Supplementary Note: Sequence changes in a two-helix minibinder against a DUF2459 domain-containing protein

The surface covered by the binder is a largely greasy patch on a DUF2459 domain-containing protein from Bacillota. Two stretches of target helix supply leucines, isoleucines, a cysteine and aromatic rings, while nearby loops add prolines and a tyrosine, and arginines sit at one edge. The binder is a 65-residue minibinder that lays two helices across this patch. Structure-based predictions, not measurements, are the source of every structure, contact and binding effect described here; whether any of these designs binds in reality is unknown.

Target sequence: MKKHRIYILLTHSGSLLAKCINFYTKEPYTHVSIAFDEELKELYSFGRLRPNNPIIGGFVKEDIKNGTYARFPETRCALYSLDISERQYKRLLRELEKFKRNQQKYRYNLLGLLGVAINYPIERKYNYFCSQFVSSLLKNSGIKLIDKPTALTAPKDFRECRQLNLIYEGKLRNYYLSNHTFNHTLVENN

Starting binder sequence: SSLARLIMLLRLMKEQADALRRARREGDEERAEAARKMIESIYSAMIMILLEDDEEEEEERRRRQ

Co-folded model of the target and the binder:
């Protein structure tokens, strides 16, 4: 039976908002993304649509080298892996495609994120915060990791999840530089 | 500092969210609406701080060049 590996990336960018949430909750990570490759080239979440606008957000394909993360080079992260069945993986891709096809309808629920931080759930149609998105995507794909409503799911719930295997913790930039060095070496040897 | 202001506003938002819950439980629509409006005002203030901070950060980056 074929298994597929997916990845959950927790980050703390050091932005003003991230610092506020970090201080208030006392949790080390304030953002969650899902990836479909170890190099984080297919990395998705809800976040800034433009790197220089902290307020306007939506469904995004994240770039660990450019965009928003380029503005926060000291971003710290924890990267987790999870092996899922072929059926779960196919459902996960179908659910992700729904977000991709309707990208213009989705917006970041910043008020909802603040609501989770103060333990007051605020839901808005077509509006998600990062951990709500990742949790919803997984739940709708038959992947049961977190026993909470998605509107109350926070990055810490992934960090505490026993089913996830930690594969890296440190600066996000160092993770990319390590992979870039490996790839550069392979190219030079060819 | 901008961070201290945001933390204070988030604490105030928590107080209003608790007030909203109490008003709803007691069926007090007037106090519920008042709490909801306060949450919106606090949120708007937090948005302004986040936007201001981003502009200050951009200007500082330019000065280092």
């Amino acid at each position: 039976m074929k298994k597929h590996r997916i990845y959950i990336l927790l980050t703390h960018s050091g932005s003003l908002l991230a610092k506020c949430i970090n201080f208030y909750t006392k949790e080390p990570y304030t953002h969650v993304s899902i990836a479909f490759d170890e190099e984080l080239k297919e990395l998705y979440s809800f976040g800034r649509l433009r790197p220089n606008n902290p307020i306007i957000g939506g469904f995004v394909k994240e770039d660990i080298k450019n965009g928003t993360y380029a503005r926060f080079p000291e971003t710290r992260c924890a990267l987790y892996s999870l092996d899922i069945s072929e059926r779960q993986y196919k459902r996960l891709l179908r659910e992700l495609e729904k977000f991709k096809r309707n990208q213009q309808k989705y917006r970041y629920n910043l008020l909802g994120l603040l609501g989770v931080a103060i333990n007051y759930p605020i839901e808005r149609k077509y509006n998600y915060f990062c951990s709500q998105f990742v949790s919803s995507l997984l739940k709708n794909s038959g992947i049961k990791l977190i026993d909470k409503p998605t509107a109350l799911t926070a990055p810490k719930d992934f960090r505490e999840c026993r089913q996830l295997n930690l594969i890296y913790e440190g600066k996000l930039r160092n993770y990319y530089l390590s992979n870039h060095t490996f790839n550069h070496t392979l190219v030079e040897n060819n | 500092s901008s961070l201290a202001r945001l933390i204070m506003l988030l604490r105030l938002m928590k107080e209003q969210a608790d007030a909203l819950r109490r008003a709803r439980r007691e069926g007090d629509e007037e106090r519920a609406e008042a709490a909801r409006k306060m949450i919106e005002s606090i949120y708007s203030a937090m948005i302004m701080i986040l936007l201001e901070d981003d502009e200050e950060e951009e200007e500082e980056r330019r000065r280092r060049q």

In the starting model, binder helix 1 ran along target residues L16, C20, F23 and Y24, with L10 and M13 also reaching L114 and I118. Further along, A17, L20, R21 and R24 met target Y120. Binder helix 2 placed Y43 on L110, L111 and L114, and I47, L50 and L51 around I55. Its acidic residues D54 and E57 formed salt bridges with target arginines. Each variant below was built on the working design, meaning the best design up to that point, and was compared with it.

1. The first variant carried L10F, Y43P and I49L. Binder L10 had touched target Y24, L114 and I118; Y43 had covered L110, L111 and L114; I49 had only grazed L16. The three substitutions, applied to this binder, yielded a much looser predicted binder of the target, and the working design was kept. The model gave no reliable placement of the new residues, so their contacts cannot be read. Proline lacks the backbone hydrogen that helices use and may have disturbed helix 2, but the three changes were not separated.

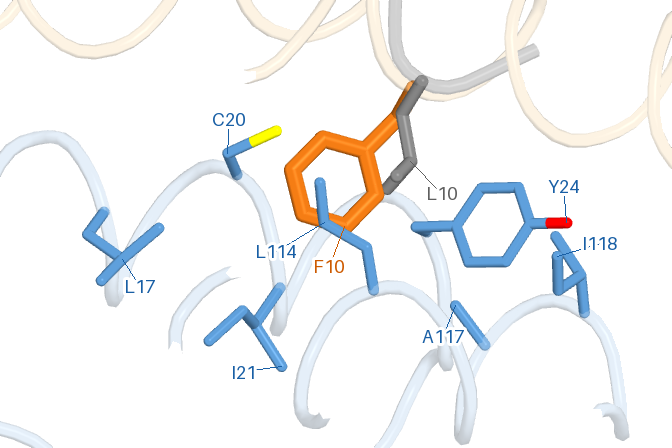
Close-up of L10F, with the old side chain in gray, the new one in orange and target residues including Y24, L114 and I118 in blue. Each close-up shows one of several predicted models, with close polar atoms joined by dashes; the text counts only contacts that most of the models share.

2. The second variant changed L10 alone, as L10I. The leucine had rested on target Y24, L114 and I118. The model said that L10I greatly weakened the interface with the target, so L10 stayed. I10 still met Y24 and L114 and added C20, but it no longer touched I118, and nearby M13 lost L111. Isoleucine is as greasy as leucine but branches closer to the backbone, and this difference in shape probably mattered; the modest shift in contacts does not fully explain so large a predicted loss.

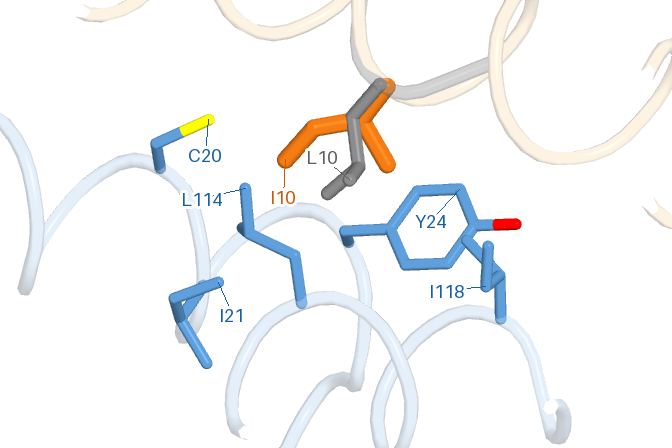
Close-up of L10I beside target C20, Y24, L114 and I118.

3. The third variant paired K14L with R21Y. Binder K14 had lain against target I118, while the side chain of R21 had hydrogen-bonded to the backbone of N119 and covered Y120. Judged against the working design, this variant's predicted hold on the target was far looser, and neither substitution was carried forward. No dependable pose emerged for either new residue. The loss of two positive charges may have contributed, though the pair leaves open which change was responsible.

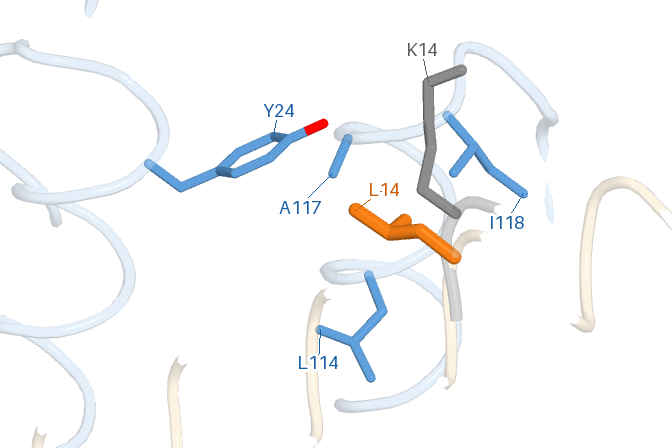
Close-up of K14L near target L114 and I118.

4. The fourth variant combined I7R with R21Y. Binder I7 had sat on target F23, and R21 had held the N119 backbone and Y120 as before. As for I7R with R21Y, the pair was predicted to hurt binding to the target badly, and the working design stood. Once more the new contacts could not be assigned with confidence. A charged arginine is a poor match for a greasy neighborhood, which may be part of the reason, but R21Y was present too.

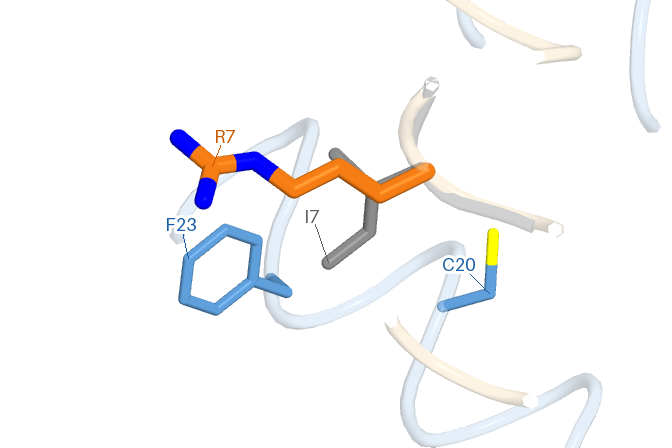
Close-up of I7R near target C20 and F23.

5. The fifth variant was L20H. Binder L20 had packed against the ring of target Y120. On the matter of L20H, predicted binding was essentially unaffected, and L20 was retained. H20 stayed on Y120 and gained a hydrogen bond to it, and I39 of the binder also reached that ring, but R24 lost its own hydrogen bond to Y120. One polar contact thus seems to have replaced another, which would fit the level result.

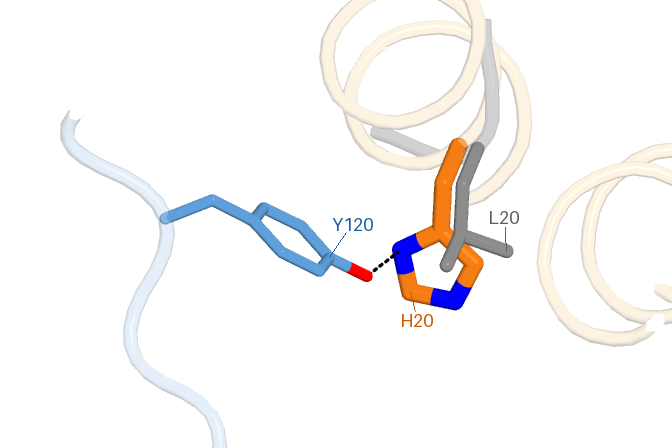
Close-up of L20H beside target Y120.

6. The sixth variant joined S2I to L20Y. Binder S2 had touched target L16 near the start of helix 1, and L20 had covered Y120. Set against the working design, the entry for this pair was a steep predicted regression, and neither change was kept. The model did not settle on a trustworthy arrangement for I2 or Y20. Both side chains are bulkier than those they replaced, so crowding is possible, but the contacts cannot confirm it or assign it to one position.

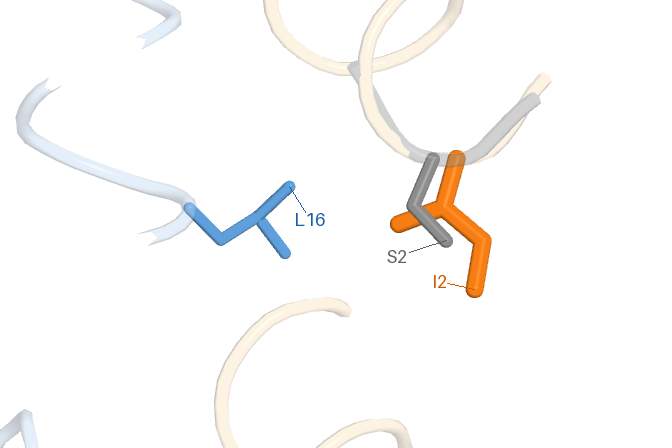
Close-up of S2I beside target L16.

7. The seventh variant brought together I7K, M13L and Y43F. Binder I7 had rested on target F23, M13 on L111, L114 and I118, and Y43 on L110, L111 and L114. Applied to this binder, the three substitutions yielded a far looser predicted binder, and all were dropped. None of the new residues could be placed confidently. Lysine puts a charge where a greasy side chain had been, the most evident mismatch of the three, yet the result belongs to the whole set.

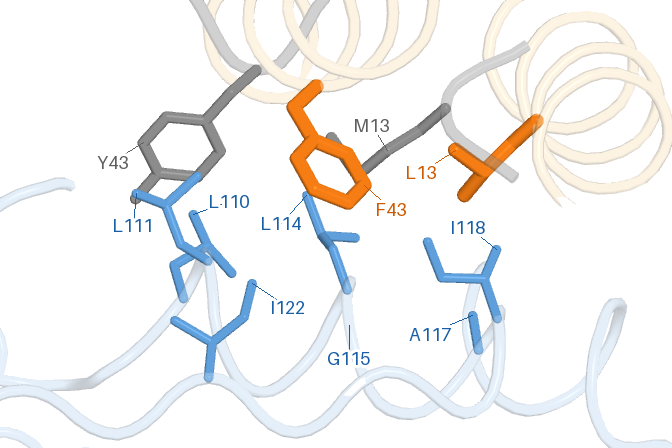
Close-up of Y43F and M13L near target L110, L111, L114 and I118.

8. The eighth variant contained L10Y, I47L and L50V. Binder L10 had met target Y24, L114 and I118; I47 had met I55; L50 had spanned L16, L17 and I55. The model said that this combination weakened the interface severely, and the working design was unchanged. The new side chains had no reliable positions. Tyrosine is larger and more polar than leucine, while valine is smaller, so the fit may have suffered in more than one place.

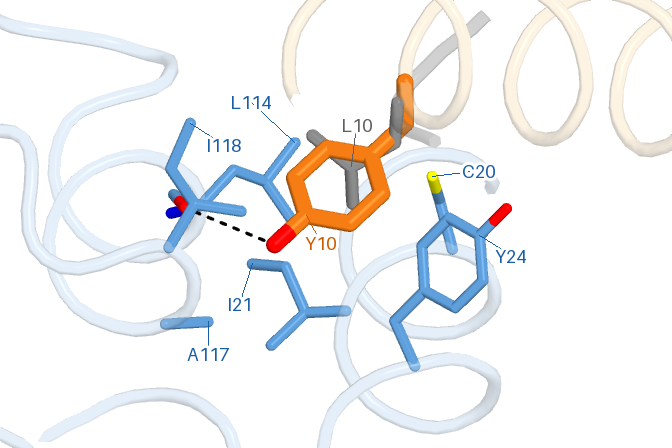
Close-up of L10Y near target C20, Y24, L114 and I118.

9. The ninth variant was I49F. Binder I49 had made only a marginal contact with target L16. Judged against the working design, the I49F variant's predicted hold on the target was much looser, and I49 was kept. F49 made the same slight contact with L16. The contacts therefore do not explain the result; the larger ring may have upset packing within the binder, but nothing in the modelled interface confirms this.

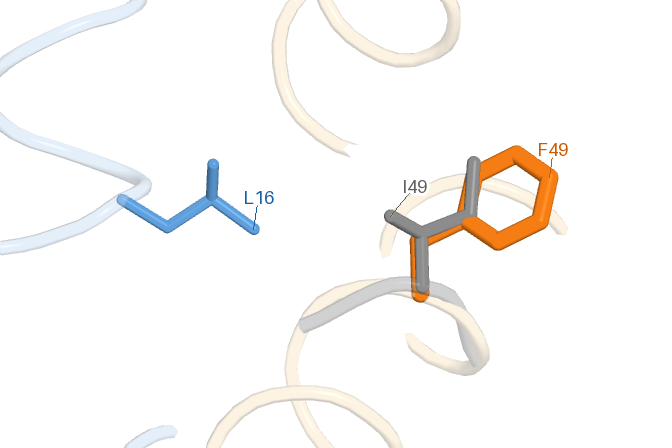
Close-up of I49F near target L16.

10. The tenth variant carried R11S, I49L and R61F. Binder R11 had covered target Y24, I49 had grazed L16, and R61 had sat close to R71, a residue of like charge. Taken together, these substitutions were not predicted to change binding appreciably, and the working design remained in place. S11 nearly lost Y24, L49 still only grazed L16, and F61 lay on A70 and R71. Binder I7 and L10 also reached C20, and D54 reached N52. The weaker contact at position 11 may have offset gains elsewhere.

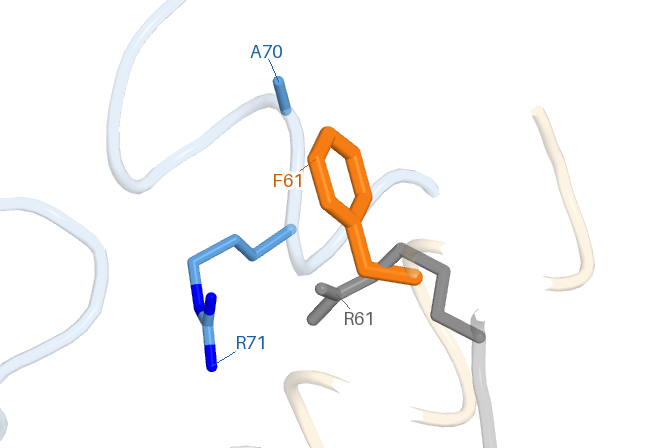
Close-up of R61F near target A70 and R71, with the old binder laid onto the new pose.

11. The eleventh variant was I7A. Binder I7 had packed on target F23. On the matter of I7A, predicted binding suffered, and I7 was retained. A7 still touched F23, but L3 of the binder lost its contact with L16. Alanine offers much less greasy surface than isoleucine, which probably accounts for the poorer prediction.

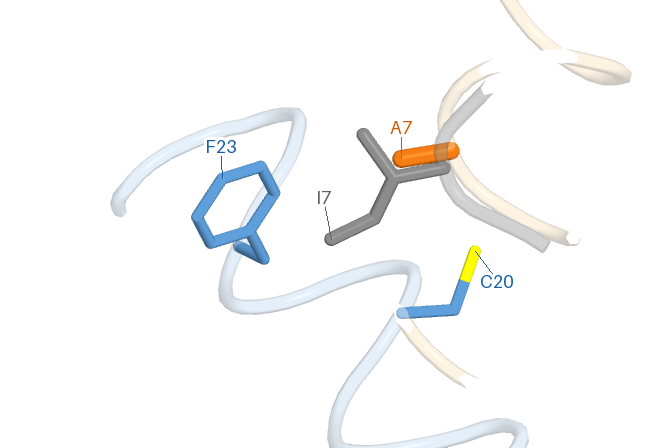
Close-up of I7A beside target C20 and F23.

12. The twelfth variant combined L3M, I47D and L51F. Binder L3 had touched target L16, K19 and C20; I47 had touched I55; L51 had touched P54 and I55. Compared with the working design, this entry was a predicted regression, and none of the three was adopted. M3 moved to K19 and F23, D47 only brushed R48 and L110, and F51 had no steady target contact. L50 also lost I55, and D54 lost the target's P54. A charged aspartate in place of isoleucine is a likely contributor near I55, though not an isolated one.

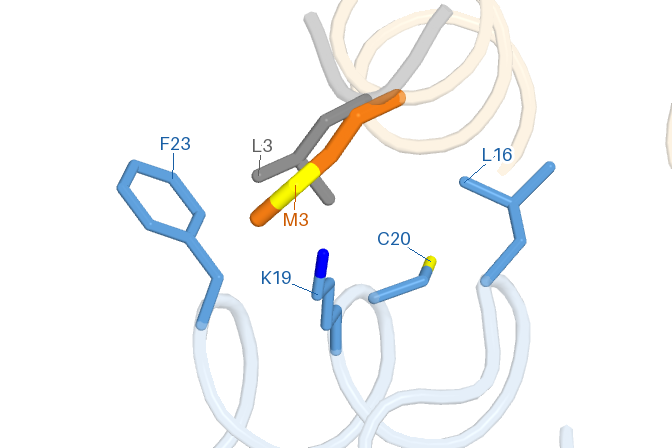
Close-up of L3M near target L16, K19, C20 and F23.

13. The thirteenth variant was R11Y. Binder R11 had lain over target Y24. R11Y, applied to this binder, yielded a tighter predicted binder of the target, and it became part of the working design. Y11 kept the contact with Y24, while I7 additionally reached C20. An aromatic side chain is a natural partner for another aromatic ring, a plausible source of the gain.

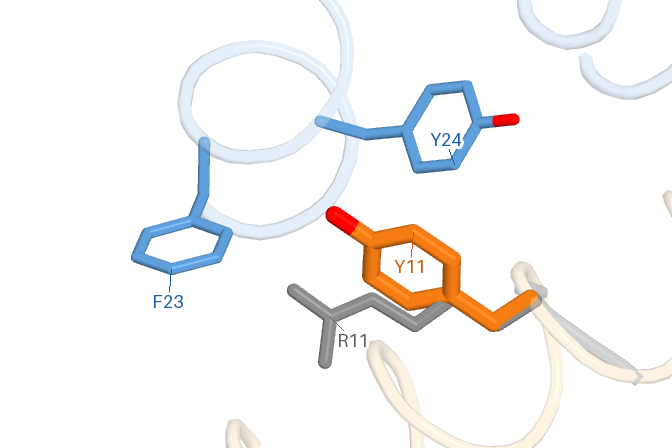
Close-up of R11Y near target F23 and Y24.

14. The fourteenth variant added A17T and E58R to that design. Binder A17 had touched target Y120, and E58 had barely met R71. The model said that the pair strengthened the interface with the target, and both substitutions were carried forward. T17 covered I118 as well as Y120, and R58 lay against N52 and R71, despite the like charge of R71; L20 lost its contact with Y120. The slightly larger threonine probably helped by reaching I118, but the two effects were not separated.

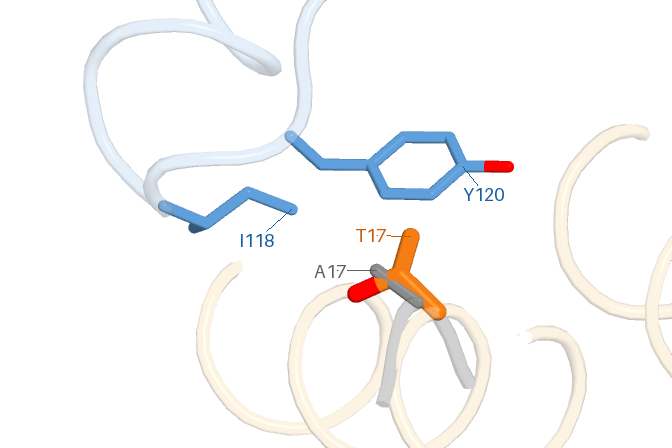
Close-up of A17T beside target I118 and Y120.

15. The fifteenth variant carried I7V, I47V and D54E. Binder I7 had touched target C20 and F23, I47 had touched I55, and D54 had bridged R48 and R71 while packing on P54. Judged against the working design, this variant's predicted hold on the target was firmer, and all three substitutions were adopted. V7 and V47 kept their predecessors' contacts. E54 kept both salt bridges and P54 and added N52, whereas L10 lost C20, L51 lost P54 and R58 lost N52. Glutamate's longer side chain, with the same charge, may have helped, but the trio was tested only together.

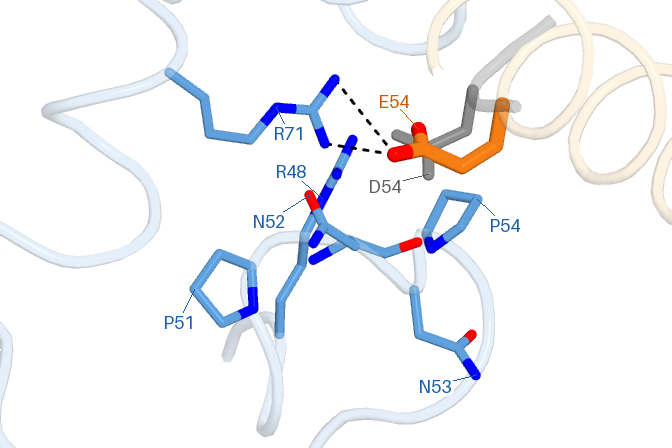
Close-up of D54E near target R48, N52, P54 and R71.

16. The sixteenth variant was S2A. Binder S2 had touched target L16. S2A was predicted to leave binding essentially unchanged, and S2 was kept. A2 preserved the contact with L16. Both side chains are small, which fits the level result.

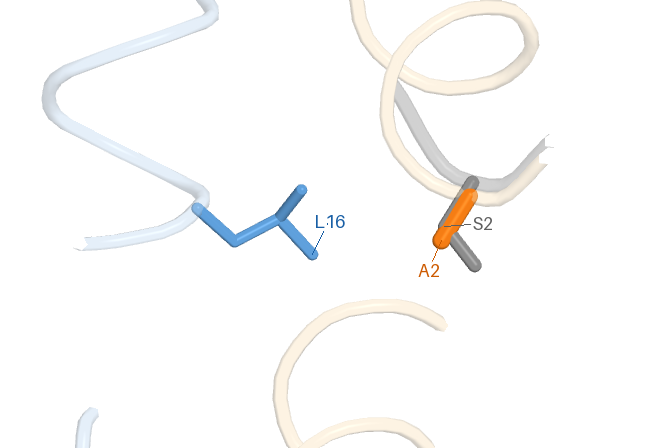
Close-up of S2A beside target L16.

17. The seventeenth variant was L50M. Binder L50 had packed on target L16, L17 and I55. On the matter of L50M, predicted binding was again about level, and L50 was retained. M50 kept L17 and I55 but lost L16. Methionine is also greasy and of similar size, which probably explains why the exchange was tolerated.

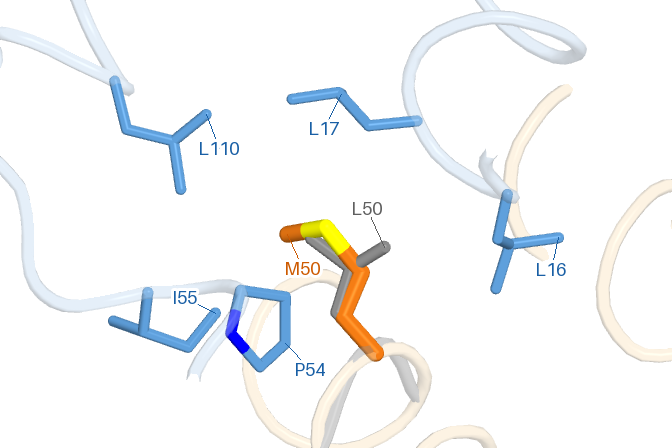
Close-up of L50M near target L16, L17 and I55.

The best design overall was the one reached with the fifteenth variant. It differs from the starting binder by I7V, R11Y, A17T, I47V, D54E and E58R, and was predicted to bind far better than the start, with a confidently modelled interface.

Final binder sequence: SSLARLVMLLYLMKEQTDALRRARREGDEERAEAARKMIESIYSAMVMILLEDEEEEREERRRRQ

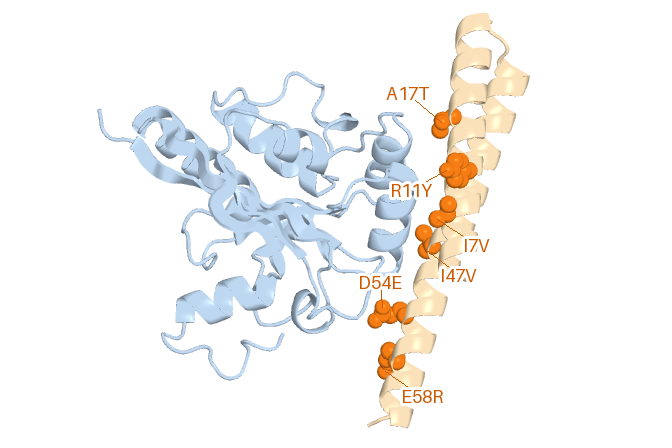
The whole final complex, with the target in pale blue, the binder in pale orange and the side chains that differ from the start as orange spheres.

Overall, the predictions favor a binder that keeps a greasy face on helix 1 against the target's C20, F23, Y24, L114 and I118. Position 10 appears exacting: leucine outperformed isoleucine when tested alone, and variants with phenylalanine or tyrosine there also fared badly, though in company. Position 7 favors a branched greasy residue; alanine was predicted to be worse, and both variants with a positive charge there did poorly alongside other changes. Position 11 favors tyrosine against Y24, the clearest single gain. Near Y120, threonine at 17 came with a gain shared with E58R, while R21 is best left alone, since both variants with R21Y fared badly, though never in isolation.

On helix 2, the predictions favor greasy residues at 47 and 50 around the target's I55, with valine at 47 supported only as part of a trio and methionine at 50 an acceptable alternative. Y43 is prudently kept for L110, L111 and L114, although its replacements were never tested alone. Acidic residues at 54 and 57 suit the target's R48 and R71, and glutamate at 54 accompanied a gain. The main things to avoid are charges placed against the greasy patch, a proline within helix 2, and phenylalanine at 49, whose predicted cost was large even though its contacts did not reveal why.